# Side-chain recognition between an antibody Fv and a DUF4911 protein

The target is a DUF4911 domain-containing protein from Actinomycetota.

Target sequence: MPDRTTYEIVIRGRPSARLLRPLLDDFTFEHHDDGTTGLIGPVTDTAHLHGLLAHLASVNAEVISIAPLTDQSDHRPRSATP

Starting Fv, numbered sequentially along each chain: VH: QVQLQESGPGLVKPSETLSLTCTVSGFSIDIDSIHWVRQAPGKGLEWLGVIFLDGFTIYNTPFTSRLTISVDTSKNQFSLKLSSVTAADTAVYYCARQASSAFDHWGQGTLVTVSS VL: EIVLTQSPDFQSVTPKEKVTITCRASQSVVKYLHWYQQKPDQSPKLLIKHATTLHSGIPSRFSGSGSGTDFTLTINSLEAEDAATYYCQQGYRQKTTFGQGTKLEIK

In silico complex, binder last:
């Protein structure tokens, strides 16, 4: 029920699906022209994010960046109400 | 240019196994997974599953007990087997390549009819 | 499972009109929503990826908008060859899903 924050975790290269197995059901992969791969998916809390990063570290994935994608909690404007 | 082509028998008897092959040709550095999608006559598109080039698979939940997707990289062939078929499995079956989460290349589709 | 609900299911349209088709997702898919056109007896054809990006070779009368849960495909000046069934697809998760389809017919 609570909306999750979508993150993009950018890693170097194009790792195999087996290497990224814990993320595969909830994340999608987008390969970038610069040779990096974006792992996009929902993160429920800080512990979940740390678990994802621990897995990536355990398989020697080089994490380049971690950022939330736009807060998509809604389909309504965030502010502009007069 | 990437091209996909489905092949297999057009008629399968109930309770038997439906078996299809998707042959991929052309150069592409972006191919890392092949998906199977089907469409029953007059109905919408239904995703069945995906196989990555390393052989890893993910299946749509209703099909996990009946579906097997495999790859033979030496022949650039991807196979689909669906066991214990019924009339409800009559559909056009497509293979498709995923690029940037979208399906940018589709095979022509092959109709499989399940009938006594 | 992320359910995509399209509206309308069917629409009879006149050439030159502006046509709007919507897709609503049961949860946010951010921008990972794609649109396909399927003509009778043909494979689906990708029109728009990532909600707004026109795929190569697709006429500019097609456009997409939206993010999160509410998405729109627009055909600004309908042509006769645009009679087809249109599907949205979420690529947010590997277990992808499609909307139920919107059939456009020429009046």

All structures and binding effects here are computed rather than measured, and may be mistaken.

## 1. Heavy I58L

Heavy Ile58, in CDR-H2, rests against Leu24 in a target helix. The predicted binding verdict on I58L is no real change, so the starting design remains the current lead. Leucine only grazes target Leu24 and Asp25, which suggests that looser packing is tolerable here.

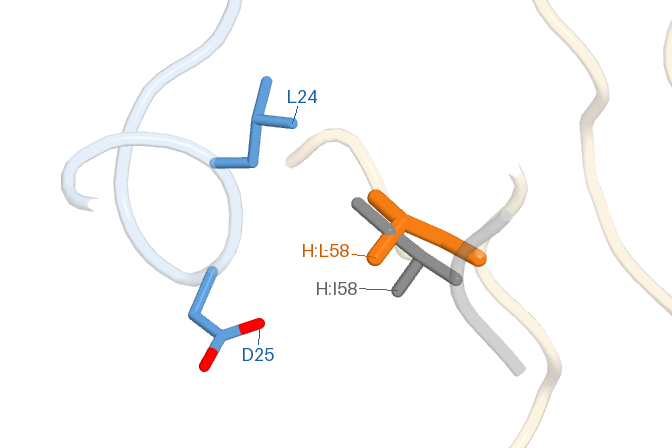
Heavy I58L beside target Leu24 and Asp25, with the old side chain gray, the new one orange and target residues blue. The close-ups each come from a single predicted structure, whose polar contacts are dashed; the text goes by what most predictions agree on, which may be fewer bonds.

## 2. Heavy L53P

Heavy Leu53, in CDR-H2, makes no lasting contact with the target. The expectation is that L53P strengthens binding, and this mutant becomes the current lead. Proline makes no lasting contact either, but neighboring heavy Asp54 now packs against target Ala17, while heavy Asp30 loses a backbone hydrogen bond to target Arg14. Proline restricts the backbone and may hold the loop in a shape that suits the target helix.

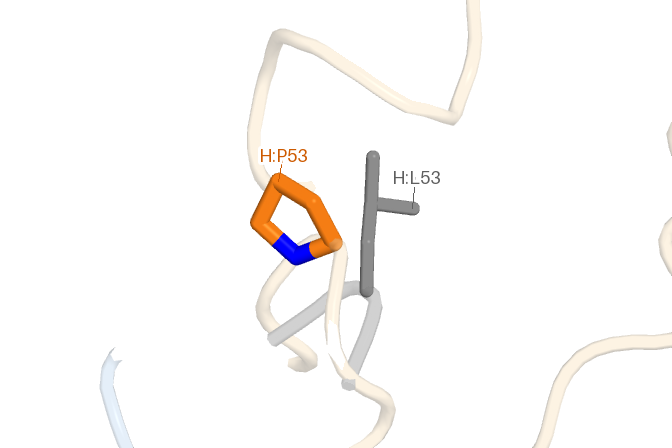
Heavy L53P, with no target residue near enough to be drawn.

## 3. Light Y32G and H50N

Light Tyr32 in CDR-L1 lies against target Glu30 and Ile40, and light His50 in CDR-L2 hydrogen-bonds to the same glutamate. The Y32G and H50N mutant is predicted to associate far less readily than the current lead. Neither new residue holds a contact, and heavy Ser101 also loses its hydrogen bond to target Glu30. Stripping partners from this carboxylate probably contributes, though the edits cannot be judged separately.

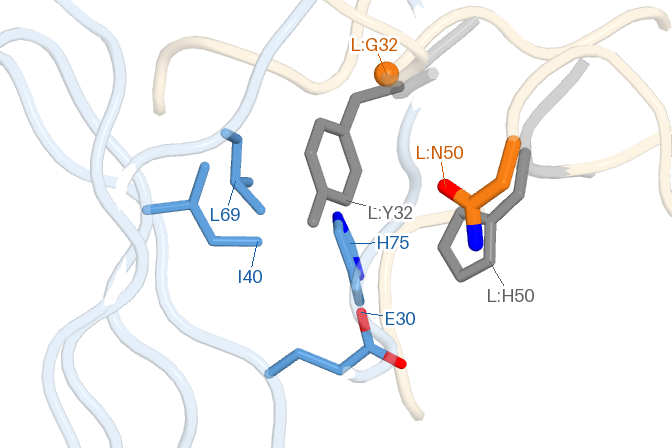
Light Y32G and H50N with target Glu30, Ile40, Leu69 and His75.

## 4. Light S28Y

Light Ser28, in CDR-L1, has no stable target partner. Against the target, S28Y is predicted to perform worse than the current lead. The tyrosine brushes target Thr6 and Asp71, while light Val30 loses its packing on that threonine. Target Glu30 gains a hydrogen bond from light Tyr32 but loses those from heavy Ser101 and light His50. The ring seems to disturb existing contacts while adding little itself.

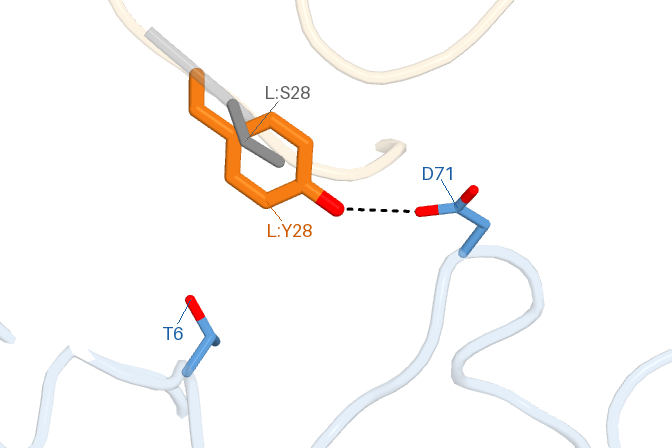
Light S28Y with target Thr6 and Asp71.

## 5. Heavy F52I

Heavy Phe52, in CDR-H2, covers target Ala17. Carrying F52I, the binder is expected to attach far less firmly. No reliable bound arrangement emerges, so there are no new contacts to interpret. A flat ring may fill the space over the small alanine in a way that branched isoleucine cannot.

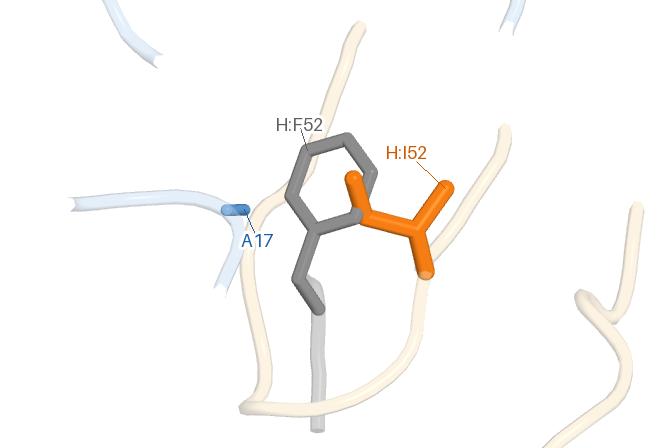
Heavy F52I with target Ala17.

## 6. Light Y92N

Light Tyr92, in CDR-L3, hydrogen-bonds to target Thr6 and lies across the target strand residues Thr6, Gly41 and Pro42. The computed verdict on Y92N is weaker binding. Asparagine makes only glancing contacts, the binder shifts, and heavy Phe56, heavy Ile58 and light Gln94 all lose their packing on target Leu24. The tyrosine probably helps set the orientation of the whole Fv.

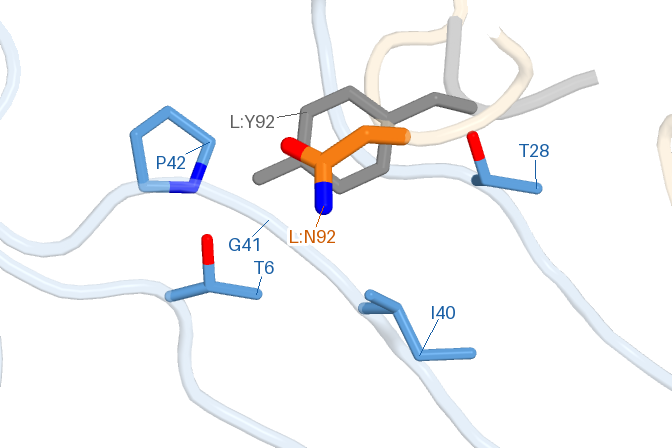
Light Y92N with target Thr6, Thr28, Ile40, Gly41 and Pro42.

## 7. Light G91A and R93S

In CDR-L3, light Gly91 grazes target Thr28, while light Arg93 forms a salt bridge with target Asp26 but sits near the like-charged target Arg4. The prediction is that G91A with R93S leaves binding about unchanged, and neither is kept. Both new residues skim target Thr28, which gains backbone hydrogen bonds from light Tyr92 and Gln94. These bonds and the relief of repulsion may offset the lost salt bridge and reduced packing on target Leu24 and Pro42.

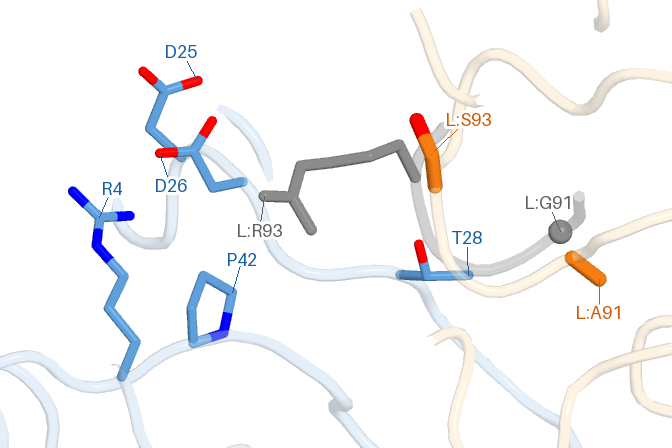
Light G91A and R93S with target Arg4, Asp26 and Thr28.

## 8. Heavy F52L and light G91L

Leucine replaces both heavy Phe52, which covers target Ala17, and light Gly91, which just reaches target Thr28. As modelled, this mutant associates far less readily than the current lead, and its position on the target is uncertain. Loss of the ring is a plausible cause, given F52I, but a bulky side chain at light position 91 could also crowd the interface.

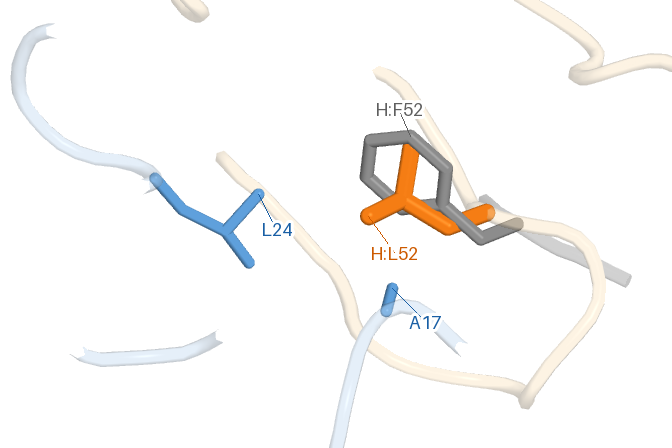
Heavy F52L laid onto the current lead's pose, with target Ala17 and Leu24.

## 9. Heavy D54W and S100N

Heavy Asp54 nestles against target Ser16, Ala17 and Arg18, hydrogen-bonding to the backbone of the latter pair. Heavy Ser100, in CDR-H3, grazes target Glu30. Against the target, D54W with S100N is predicted to fare far worse than the current lead. No dependable complex results. Aspartate suits the exposed amide groups at the start of a helix, so losing this cap is a likely cause, although S100N may contribute.

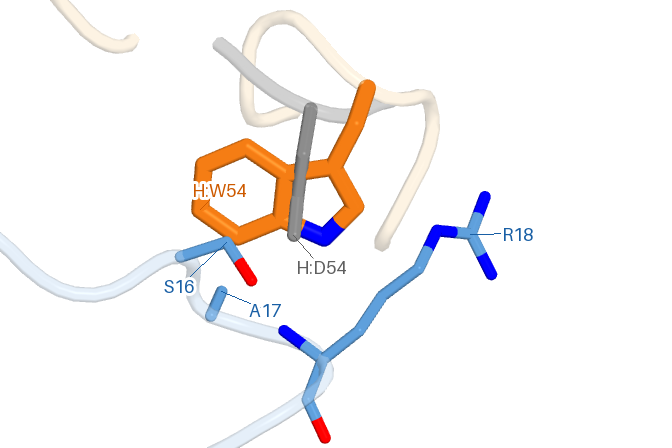
Heavy D54W laid onto the current lead's pose, with target Ser16, Ala17 and Arg18.

## 10. Heavy D32E

Heavy Asp32, in CDR-H1, forms a salt bridge with target Arg14 in the starting design but hardly reaches it in the current lead. Carrying D32E, the binder is expected to attach about as firmly, and the edit is not kept. Glutamate finds no stable partner, suggesting that this position now contributes little.

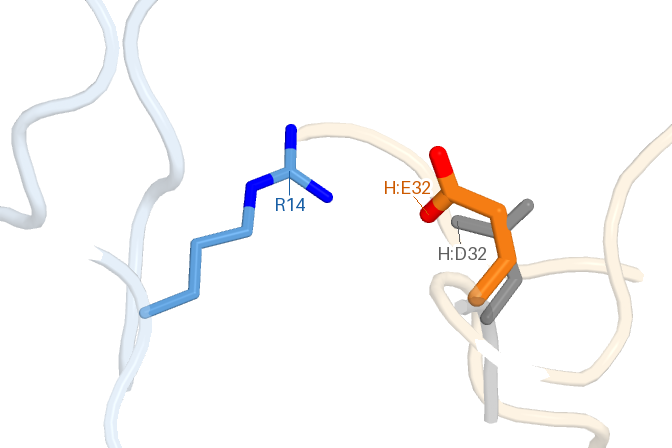
Heavy D32E with target Arg14.

## 11. Light V30L

Light Val30, in CDR-L1, sits against target Thr6. The predicted verdict on V30L is worsened binding. Leucine only brushes target Thr6 and Ile40, and light Tyr92 loses its packing on target Pro42. Target Glu30 gains a salt bridge with light Lys31 but loses its hydrogen bonds to heavy Ser101 and light His50. The longer side chain seems to upset a close fit.

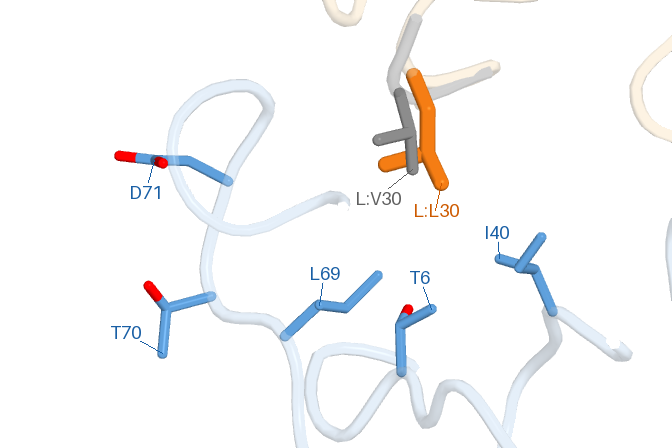
Light V30L with target Thr6, Ile40, Leu69, Thr70 and Asp71.

## 12. Heavy F56K and light Y92H

Heavy Phe56, in CDR-H2, lies along target Ala17, Arg18, Arg21 and Leu24, and light Tyr92 covers target Thr6, Gly41 and Pro42. The expectation is that F56K with Y92H greatly weakens binding. The mutant cannot be placed on the target with confidence. Lysine may be repelled by the arginines and histidine may cover the strands poorly, but their shares are unknown.

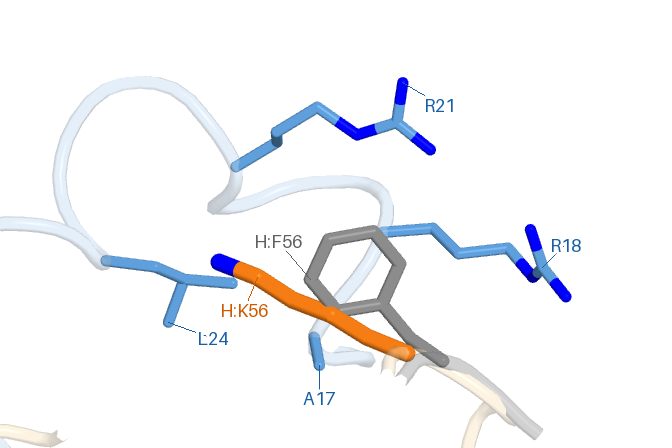
Heavy F56K laid onto the current lead's pose, with target Ala17, Arg18, Arg21 and Leu24.

## 13. Light Y32N and Y92Q

Light Tyr32 meets target Glu30 and Ile40, while light Tyr92 meets target Thr6, Gly41 and Pro42. The Y32N and Y92Q mutant is computed to associate far less readily than the current lead. It has no trustworthy bound structure. In keeping with earlier edits at these positions, amides appear to be poor substitutes for broad rings on the target's strands.

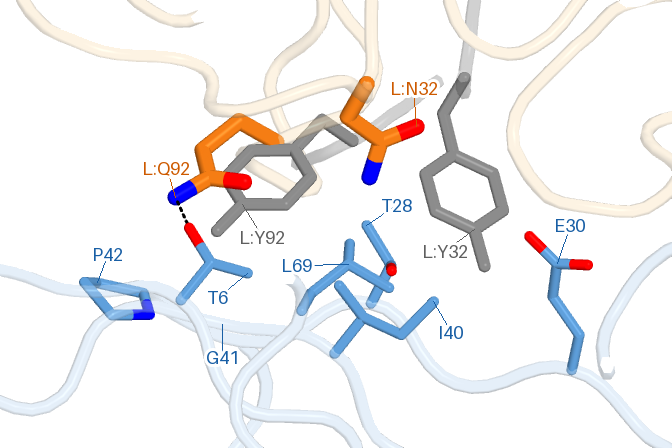
Light Y32N and Y92Q with target Thr6, Glu30, Ile40, Gly41 and Pro42.

## 14. Heavy F56L and light Q94M

Heavy Phe56 contacts target Ala17, Arg18, Arg21 and Leu24. Light Gln94, in CDR-L3, touches target Leu24 and Thr28 and hydrogen-bonds to the backbone of target Phe27. Against the target, F56L with Q94M is predicted to perform better than the current lead, and both edits are carried forward.

Leucine keeps the helix contacts except for target Leu24. Methionine gives up the hydrogen bond but retains glutamine's packing and also reaches target Phe29. Light Arg93 loses its salt bridge to target Asp26. Fuller coverage of the nonpolar patch may explain the gain, though neither edit is tested alone.

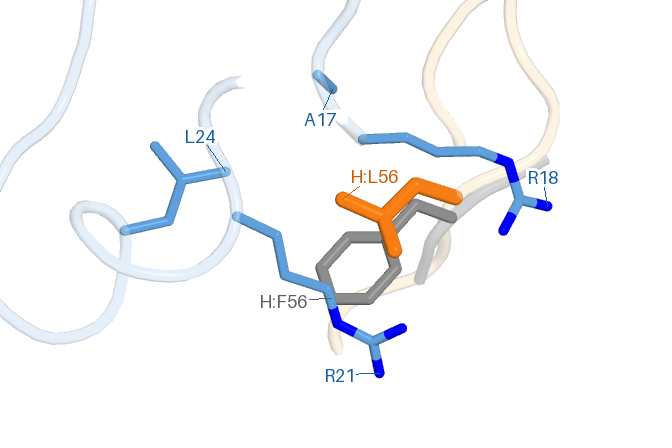
Heavy F56L with target Ala17, Arg18, Arg21 and Leu24.

## 15. Heavy S100L

Heavy Ser100 lightly touches target Glu30 and His31. Carrying S100L, the binder is predicted to attach with about equal firmness, so the current lead stands. Leucine settles against target Glu30 and heavy Ser101 adds a backbone hydrogen bond to it, while heavy Asp54 loses its bond to target Ser16. These changes may cancel, and nonpolar contact with a charged residue may be worth little.

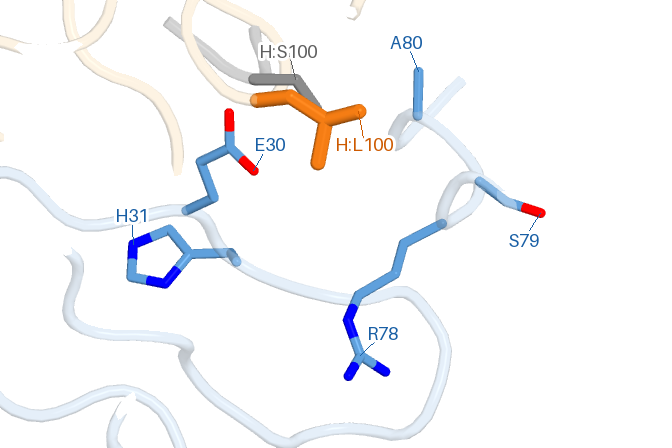
Heavy S100L with target Glu30, His31, Arg78, Ser79 and Ala80.

## 16. Heavy I31G

Heavy Ile31, in CDR-H1, skims target Arg14 and His31. The computed verdict on I31G is steady binding, and the edit is not kept. Glycine makes the same faint contacts, while light Ser67 loses its packing on target Asp71. The isoleucine side chain appears dispensable.

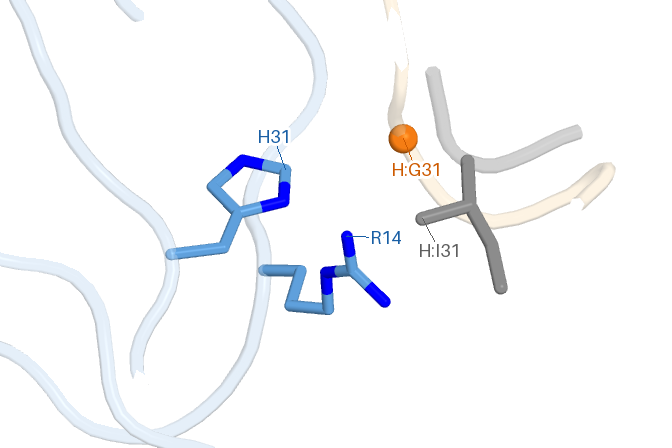
Heavy I31G with target Arg14 and His31.

## 17. Light K49W and Y92M

Light Lys49, in the framework, has no lasting target contact. Light Tyr92 hydrogen-bonds to target Thr6 and covers it along with target Ile40, Gly41 and Pro42. The prediction is that K49W with Y92M greatly weakens binding. Tryptophan meets Thr81 and Pro82 at the target's C-terminus, while methionine keeps only the packing on target Thr6 and Ile40. Heavy Ser101 and light Tyr32 lose their hold on target Glu30. Contacts with a chain end probably cannot repay losses on the strands, though either edit could be responsible.

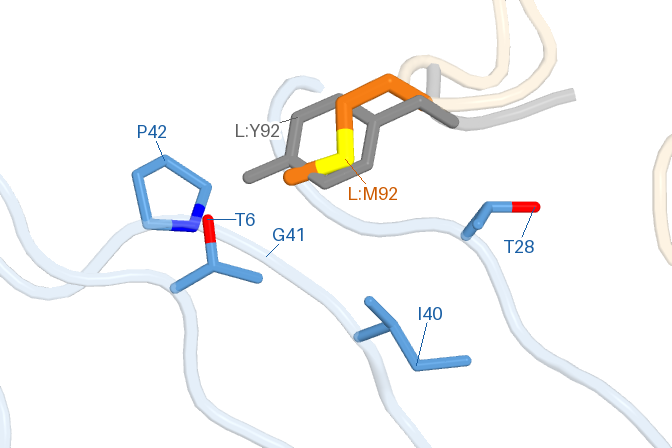
Light Y92M with target Thr6, Thr28, Ile40, Gly41 and Pro42.

## What the target asks of a binder

The best design is mutant 14, which carries heavy L53P, heavy F56L and light Q94M. It is predicted to bind far better than the starting design, and its interface is modelled with confidence.

Final sequence: VH: QVQLQESGPGLVKPSETLSLTCTVSGFSIDIDSIHWVRQAPGKGLEWLGVIFPDGLTIYNTPFTSRLTISVDTSKNQFSLKLSSVTAADTAVYYCARQASSAFDHWGQGTLVTVSS VL: EIVLTQSPDFQSVTPKEKVTITCRASQSVVKYLHWYQQKPDQSPKLLIKHATTLHSGIPSRFSGSGSGTDFTLTINSLEAEDAATYYCQQGYRMKTTFGQGTKLEIK

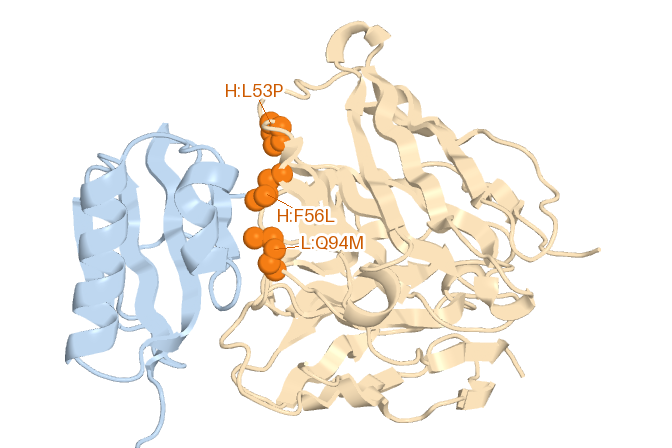
The final complex, with the target pale blue, the binder pale orange and the side chains that differ from the start as orange spheres.

At the target helix beginning with Ala17, the predictions favor an aromatic ring at heavy 52, proline at heavy 53 and a capping aspartate at heavy 54. Nonpolar side chains continue the interface: leucine at heavy 56 lies along target Arg18 and Arg21, isoleucine at heavy 58 meets target Leu24, and methionine at light 94 spans target Leu24, Thr28 and Phe29. The leucine and methionine are supported only as a pair.

On the target's strands, the predictions favor tyrosines at light 32 and 92, a compact valine at light 30, and hydrogen bonds to target Glu30 from heavy Ser101 and light His50. Heavy 31, 32 and 100 tolerate the single edits tried, as light 91 and 93 tolerate alanine and serine together.

The predictions disfavor removing the ring at heavy 52 or light 92 and adding bulk at light 28 or 30. Paired edits also caution against a small residue at light 32, a bulky one at heavy 54 and a positive charge at heavy 56. New peripheral contacts appear to be a poor trade whenever they cost target Glu30 its established partners.